Target, a gliding motility protein from Bacteroidota: MKSISLIIAIAMSVSLIAQNNEKGDKKSNEIMDKFTVKTESYNNFMAEFTYKMENEEAGIDESKVGELTVEGNKYNLKIAGQEVISDGETIWTYIEDAEEVQVNDVEEGEDAITPNNLLTAYNKDYKSNFVKEAFVYGTSAYIIDLKPSEGKSFSKVRLTIDKEELQILEITIFDKNGSTYSYIISKFDPNIEIDEGLFSFDSNKFPDVDVVDMR

Starting design, a 67-residue minibinder: MFSFEEIMDIMEEIIKEFDELIDLIIKAGDDDEDEEEREEAIEKLRELFDKKPVEFIEALFRAARKQ

Backbone model:
């Protein structure tokens, strides 16, 4: 299974990190290995989350609620008054307030960022630490910190993983300027029945929508 | 294979855009004559905040597709 969600992609990236991660402590590696096995077993999922940005010095405290559904290379993301939909070949961006849908092709053959760190087990320049067990969000959880390579603008990524379900509850990025950026998962439903209409946009159901076809 | 460094690079690019606006907001807050500039930076920050979850998802799916 190669198609990966945001939450599962972050989780799988963390899981790939734990795979052969000789810099991580033993406890964190054991937890991440179990998390990987469970996460890779899912065929699809839906997640509800809160996306937050905080900086006390700047007086910034912003949050948005979102919903992501993923199956294979298909996704539906609802956040900030937008619905972004892909069936793996086309991307629709529906902007509710503008009553507009933008249509684009999924770009084939284009590489994302092309770092020298290829998809191999040899890219292990990170440190992971088991911090503690904590009772948060009404459940027992593992807290694990991941430190990036030197020179990054952030100092660590903190993972909060439900101890019993081995599901991500929170991901927080600690910026060196005192900002935090958080994804807090309020609902996670793996292996659900998904209406195929969720991964495409039917303009016939929205007669007032302006279609901007950019293909 | 989706690597740790690739995810950290994506995160770094996103965070640097926020850092620039946060720095402007803090600097403008130190000088009362720069209040309009501070408010403009906050508005840009909110626009960026609304946009980045979409960009992050698309970048992850692009990277996953190469696996």
């Amino acid at each position: 299974m190669k198609s990966i969600s945001l939450i599962i992609a972050i989780a799988m990236s963390v899981s790939l990190i734990a795979q052969n991660n000789e810099k991580g402590d033993k406890k964190s590696n054991e937890i991440m290995d179990k998390f990987t096995v469970k996460t890779e077993s899912y065929n699809n999922f839906m997640a509800e989350f809160t996306y937050k940005m905080e900086n006390e010095e700047a007086g910034i405290d912003e949050s948005k609620v979102g919903e992501l559904t993923v199956e294979g290379n298909k996704y539906n993301l609802k956040i900030a008054g937008q619905e972004v939909i892909s069936d793996g070949e086309t991307i629709w961006t529906y902007i509710e307030d503008a009553e507009e849908v933008q249509v684009n092709d999924v770009e084939e053959g284009e590489d994302a960022i092309t770092p020298n760190n290829l998809l191999t087990a040899y890219n292990k320049d990170y440190k992971s630490n088991f911090v503690k067990e904590a009772f948060v969000y009404g459940t027992s959880a593992y807290i694990i910190d991941l430190k990036p390579s030197e020179g990054k603008s952030f100092s660590k990524v903190r993972l909060t993983i439900d101890k019993e379900e081995l599901q991500i509850l929170e991901i927080t990025i600690f910026d060196k300027n005192g900002s935090t950026y958080s994804y807090i998962i309020s609902k996670f439903d793996p292996n659900i029945e998904i209406d195929e209409g969720l991964f495409s946009f039917d303009s016939n159901k929205f007669p007032d929508v302006d279609v901007v076809d950019m293909r | 294979m989706f690597s740790f460094e690739e995810i950290m690079d994506i995160m770094e690019e996103i965070i640097k855009e926020f850092d620039e606006l946060i720095d402007l907001i803090i600097k403008a807050g130190d000088d009362d004559e720069d209040e309009e500039e501070r408010e403009e930076a906050i508005e840009k920050l909110r626009e960026l905040f609304d946009k980045k979850p979409v960009e992050f998802i698309e970048a992850l799916f692009r990277a996953a597709r190469k696996q």

The binder's two helices lay across a stretch of target strands rich in hydrophobic side chains, including Y51, M53, Y75, L77, I173 and Y181. More polar contacts bordered this patch, around target K152 and S153 and around target E62 and K64. Every structure and every verdict on binding here came from computation, not from experiment.

Step 1 changed L to W at position 60 in the binder's second helix, where the leucine had rested against target L6. The mutant scored about level with the start, which remained the running best. The tryptophan met target N117 and L118 instead, apparently trading one contact for others of similar value.

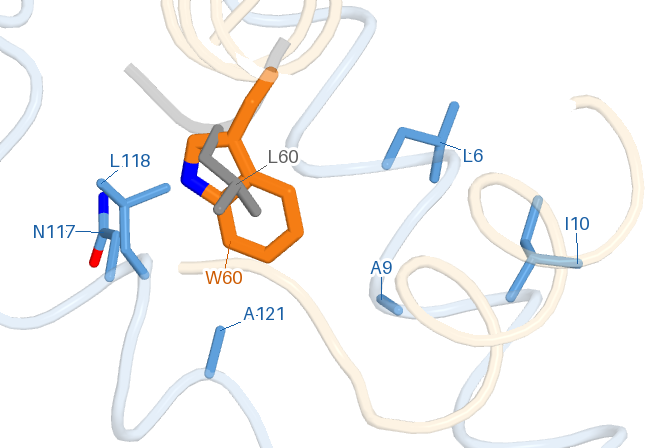
L to W at position 60, with the old side chain gray, the new one orange, and target residues including L6, N117 and L118 blue. The close-ups each come from a single predicted structure, whose polar contacts are dashed; some don't hold up in repeat predictions, and the text doesn't count them.

Step 2 combined D to L at position 19, R to M at position 46 and V to L at position 54. The aspartate had hydrogen-bonded to target N177 near the like-charged D175, the arginine had formed a salt bridge with target E62, and the valine had touched target V84. The predicted effect was strongly negative, and no reliable binding geometry emerged. Losing the polar pairings may have mattered, but the mutations could not be judged separately.

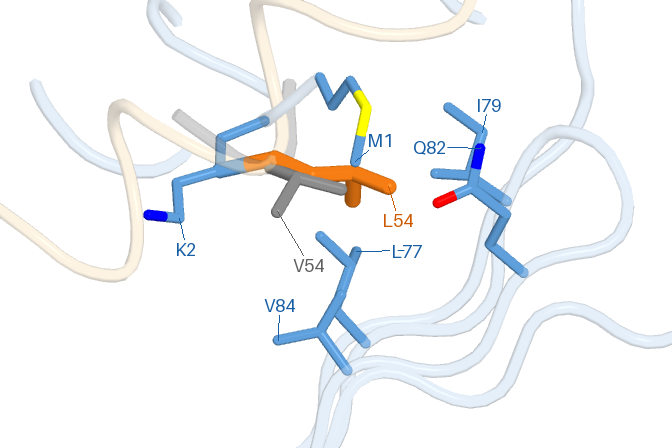
V to L at position 54, with target L77, I79, Q82 and V84.

Step 3 was F to P at position 49, whose ring had spanned target Y51 to M53 and E62 to K64. This scored far below the running best and could not be placed on the target with confidence. Proline removes the broad aromatic surface and lacks the backbone NH a helix uses, so both packing and fold probably suffered.

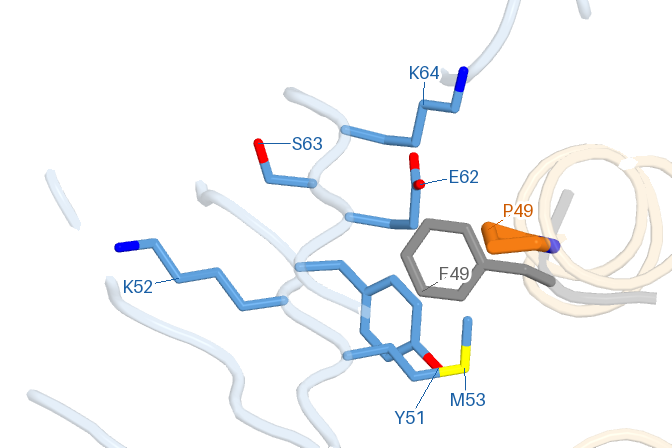
F to P at position 49, with target Y51, M53, E62 and K64.

Step 4 tried R to G at position 62, where the arginine had no consistent partner on the target. Predicted binding was essentially unchanged, and the mutation was not kept. The binder shifted, gaining a backbone hydrogen bond between the glycine and target E107 while losing some contact with target L6 and I10. These changes may have cancelled out.

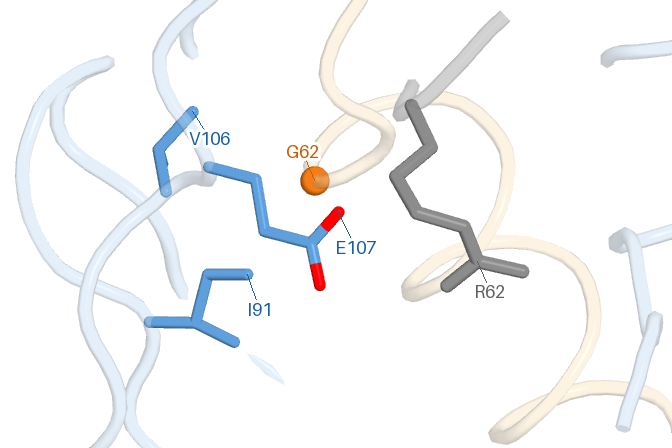
R to G at position 62 near target V106 and E107, with the old binder laid onto the new pose.

Step 5 paired F to Q at position 4 with E to S at position 5, in the first helix. The phenylalanine had nestled against target I17, Y126 and L146, and the glutamate had made a salt bridge with target K152. The pair was predicted to bind worse. The binder moved, the glutamine only grazed target Y122, and the serine found no regular partner. Losing the hydrophobic anchor, the charge pair or both could explain it.

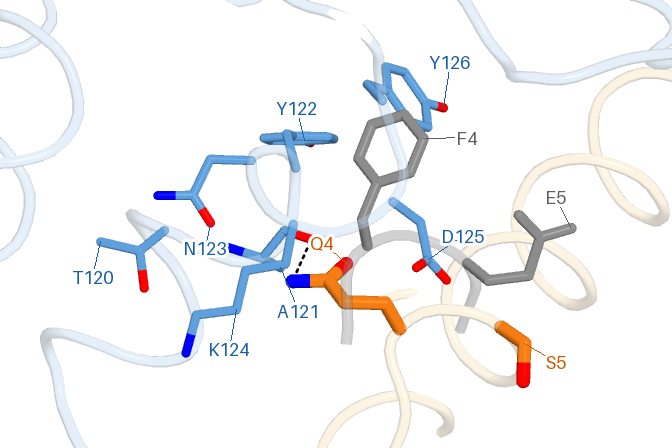
F to Q at position 4 and E to S at position 5, with target Y122 and Y126.

Step 6 made M to L at position 8, F to M at position 18 and I to K at position 57. On the target, the methionine had touched F154 and V157, the phenylalanine M53 and Y181, and the isoleucine L6, Y75 and L77. The result was a far poorer predicted binder, with no trustworthy placement. Putting a lysine's charge into a hydrophobic patch was a plausible cause, though it was not tested alone.

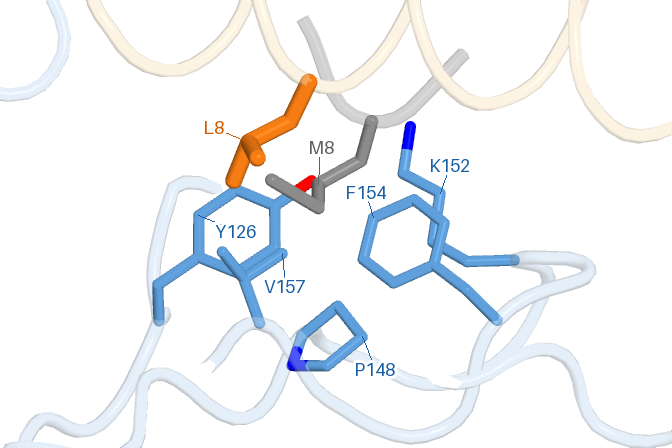
M to L at position 8, with target Y126, F154 and V157.

Step 7 joined L to W at position 45 with L to Y at position 60. The first leucine had contacted target M53 and I60, the second target L6. The predicted effect was roughly neutral, so the start remained the running best. The tryptophan kept the old partners and added target E62, against which binder R46 stopped packing, while the tyrosine made no lasting contact. Gains and losses seemed to balance.

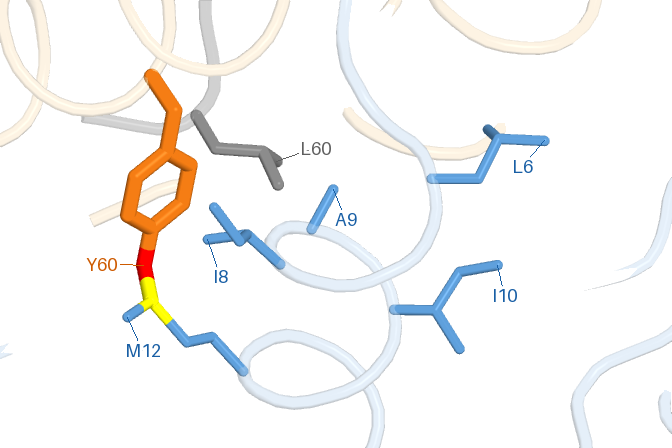
L to Y at position 60, with target L6, A9 and I10.

Step 8 changed I to T at position 25, which had leaned on target A58. It scored below the running best. The threonine still touched that alanine, so the contacts offered no clear explanation. A smaller, more polar side chain that is less comfortable in a helix may simply have served less well.

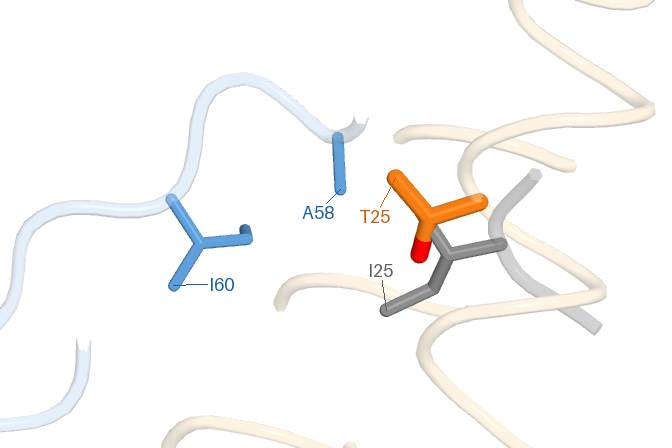
I to T at position 25, with target A58 and I60.

Step 9 brought together I to F at position 7, E to D at position 12 and L to W at position 45. The isoleucine had only brushed target S13, the glutamate had touched target K152 and hydrogen-bonded to S153, and the leucine had contacted target M53 and I60. This design was predicted to bind better and became the running best.

The phenylalanine reached target I10, the shorter aspartate preserved the hydrogen bonds, and the tryptophan again extended to target E62. Binder I22 also picked up target M53. Fuller packing probably helped, but no single mutation could take the credit.

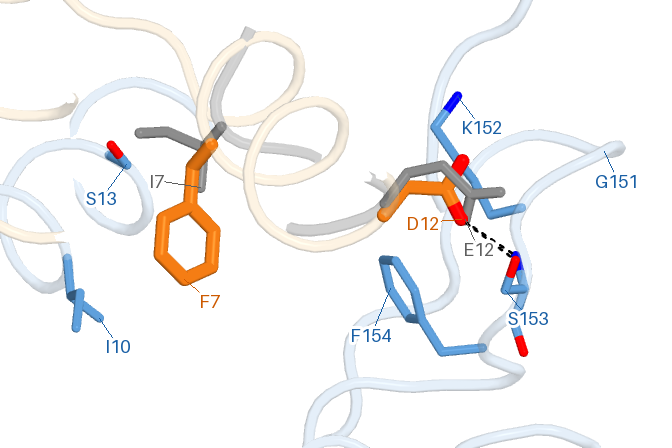
E to D at position 12 and I to F at position 7, with target I10, S13, K152 and S153.

Step 10 applied L to Y at position 60 to this new background, where the leucine lay against target L6 and A9. The predicted effect was negative. The tyrosine contacted target I8, A9 and M12, and binder F7 now touched that same alanine. Since this mutation had been tolerated in step 7, its cost probably depended on its neighbours, perhaps through crowding with the new ring at position 7.

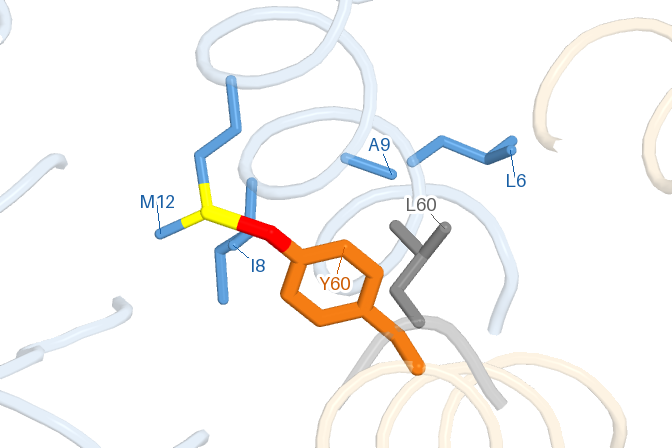
L to Y at position 60, with target L6, I8, A9 and M12.

Step 11 made F to I at position 49, I to T at position 57 and E to Q at position 58. The phenylalanine had covered target Y51, M53 and E62 to K64, the isoleucine had met target L6 and L77, and the glutamate had skimmed target Y75, V84, I91 and T93. The design scored far below the running best. In a shifted pose, binder I49 retained only target K64, and the other new residues made just glancing contact. Shrinking two central hydrophobic side chains was the likely problem.

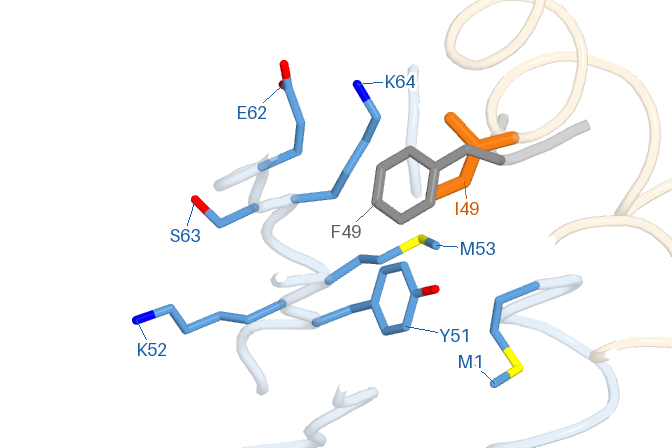
F to I at position 49, with target Y51, M53 and K64.

Step 12 tried F to K at position 4 and P to W at position 53. The phenylalanine had sat among target S13, V14, I17, Y126 and L146, and the proline against target Y51 and I79. This was a poorer predicted binder. The pose changed, with the tryptophan keeping the proline's partners and the lysine scarcely reaching target D125. As in step 5, the lost anchor at position 4 was a suspect, although the tryptophan's bulk could also have displaced the binder.

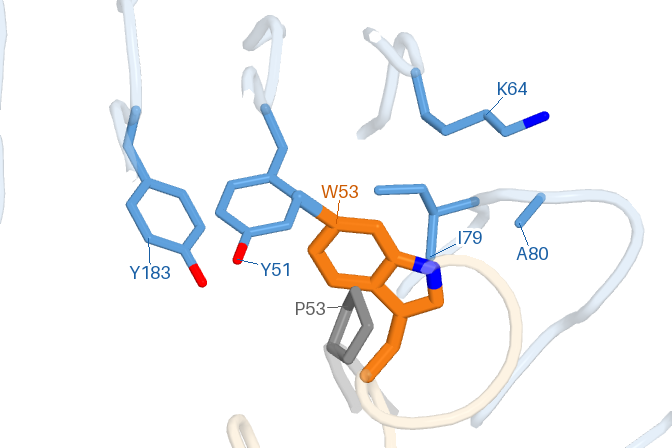
P to W at position 53, with target Y51 and I79.

Step 13 took E to Q at position 58 alone, replacing the glutamate that had skimmed target Y75, V84, I91 and T93. It scored above the running best and was carried forward. The glutamine lightly touched the first three, so no new contact explained the gain. A neutral amide may cost less than a charge beside this largely nonpolar surface. The result also pointed to the other mutations as the source of the loss in step 11.

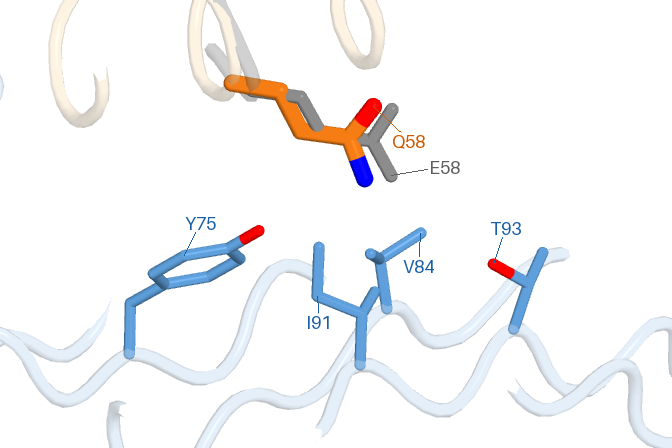
E to Q at position 58, with target Y75, V84, I91 and T93.

Step 14 combined M to F at position 8 with K to M at position 52. The original methionine had contacted target P148, F154 and V157, while the lysine had hardly reached target Y51. The predicted effect was positive, and both mutations joined the running best. Binder F8 added target Y126, and binder M52 settled against target Y51 and Y181. The extra hydrophobic packing seemingly outweighed a lost salt bridge between binder D50 and target K64, though each mutation's share was unknown.

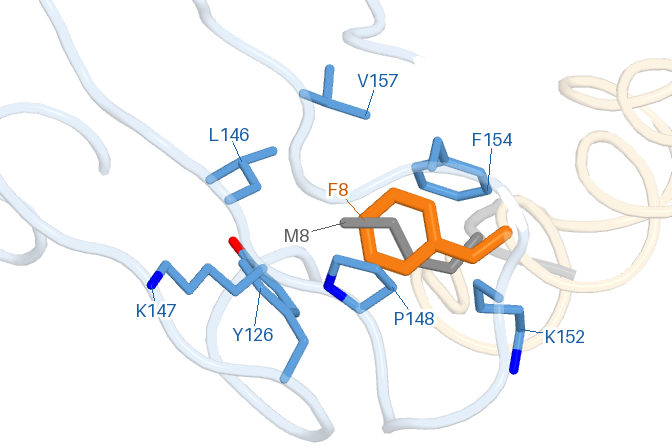
M to F at position 8, with target Y126, P148, F154 and V157.

Step 15 changed R to A at position 65, where the arginine had formed a salt bridge with target E110. The mutant scored about the same as the running best and was not adopted. The alanine made only faint contact with that glutamate, suggesting that this charge pair on a target loop had contributed little.

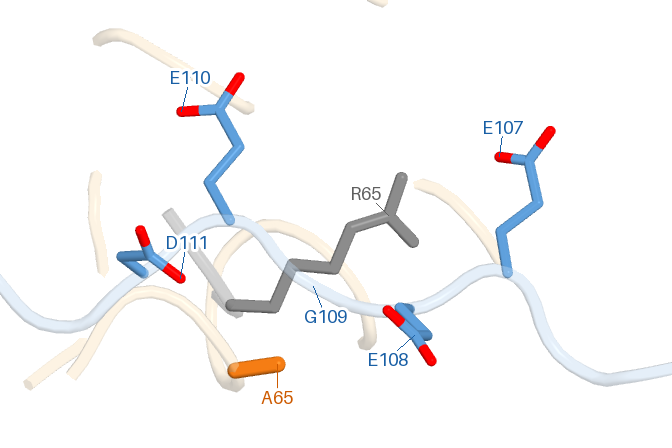
R to A at position 65, with target E107, E110 and D111.

Step 16 made F to M at position 2, F to Y at position 4 and F to I at position 18. Binder F2 had no stable contact, F4 had touched target Y126 and L146, and F18 had touched target M53 and Y181. The design was predicted to bind worse. The methionine grazed target L118 and A121, the isoleucine kept the old partners, and the tyrosine held no consistent contact. Its hydroxyl may have been unwelcome in a nonpolar spot, but binder F8, I15 and I22 also lost contacts, so the cause stayed uncertain.

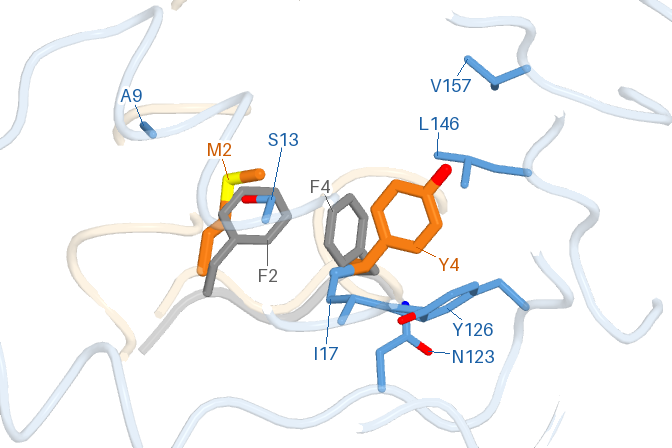
F to Y at position 4 and F to M at position 2, with target I17, Y126 and L146.

The overall best was the design from step 14, which carried the mutations of steps 9, 13 and 14 and was predicted to bind far better than the start, with a confidently modelled interface.

Its sequence: MFSFEEFFDIMDEIIKEFDELIDLIIKAGDDDEDEEEREEAIEKWRELFDKMPVEFIQALFRAARKQ

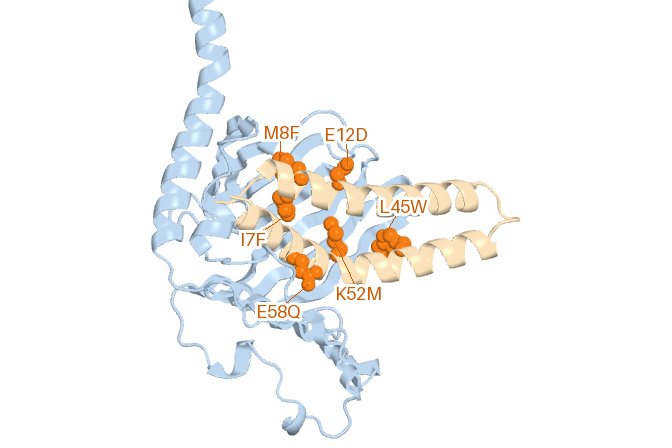
The whole final complex, with the target pale blue, the binder pale orange and side chains that differ from the start as orange spheres.

Overall, the predictions favored broad hydrophobic coverage of the target's strands. That meant phenylalanine at binder position 49 over target Y51 and M53, at position 4 against target Y126 and L146, and at position 18 against target M53 and Y181. It also meant isoleucine at position 57 near target Y75 and L77, and at position 25 by target A58. Aromatics at binder positions 7, 8 and 45 and methionine at 52 were favored as parts of combinations, while neutral glutamine at 58 was favored on its own. At the polar border, the best design kept binder D9, D12 and D19 paired with target K152, S153 and N177, respectively.

The predictions argued against proline at binder position 49, threonine at 25 and, in the improved background, tyrosine at 60. Less directly, because those mutations came in groups, they argued against replacing binder F4, shrinking F18 or F49, or making position 57 polar. The arginines at binder positions 62 and 65 appeared dispensable.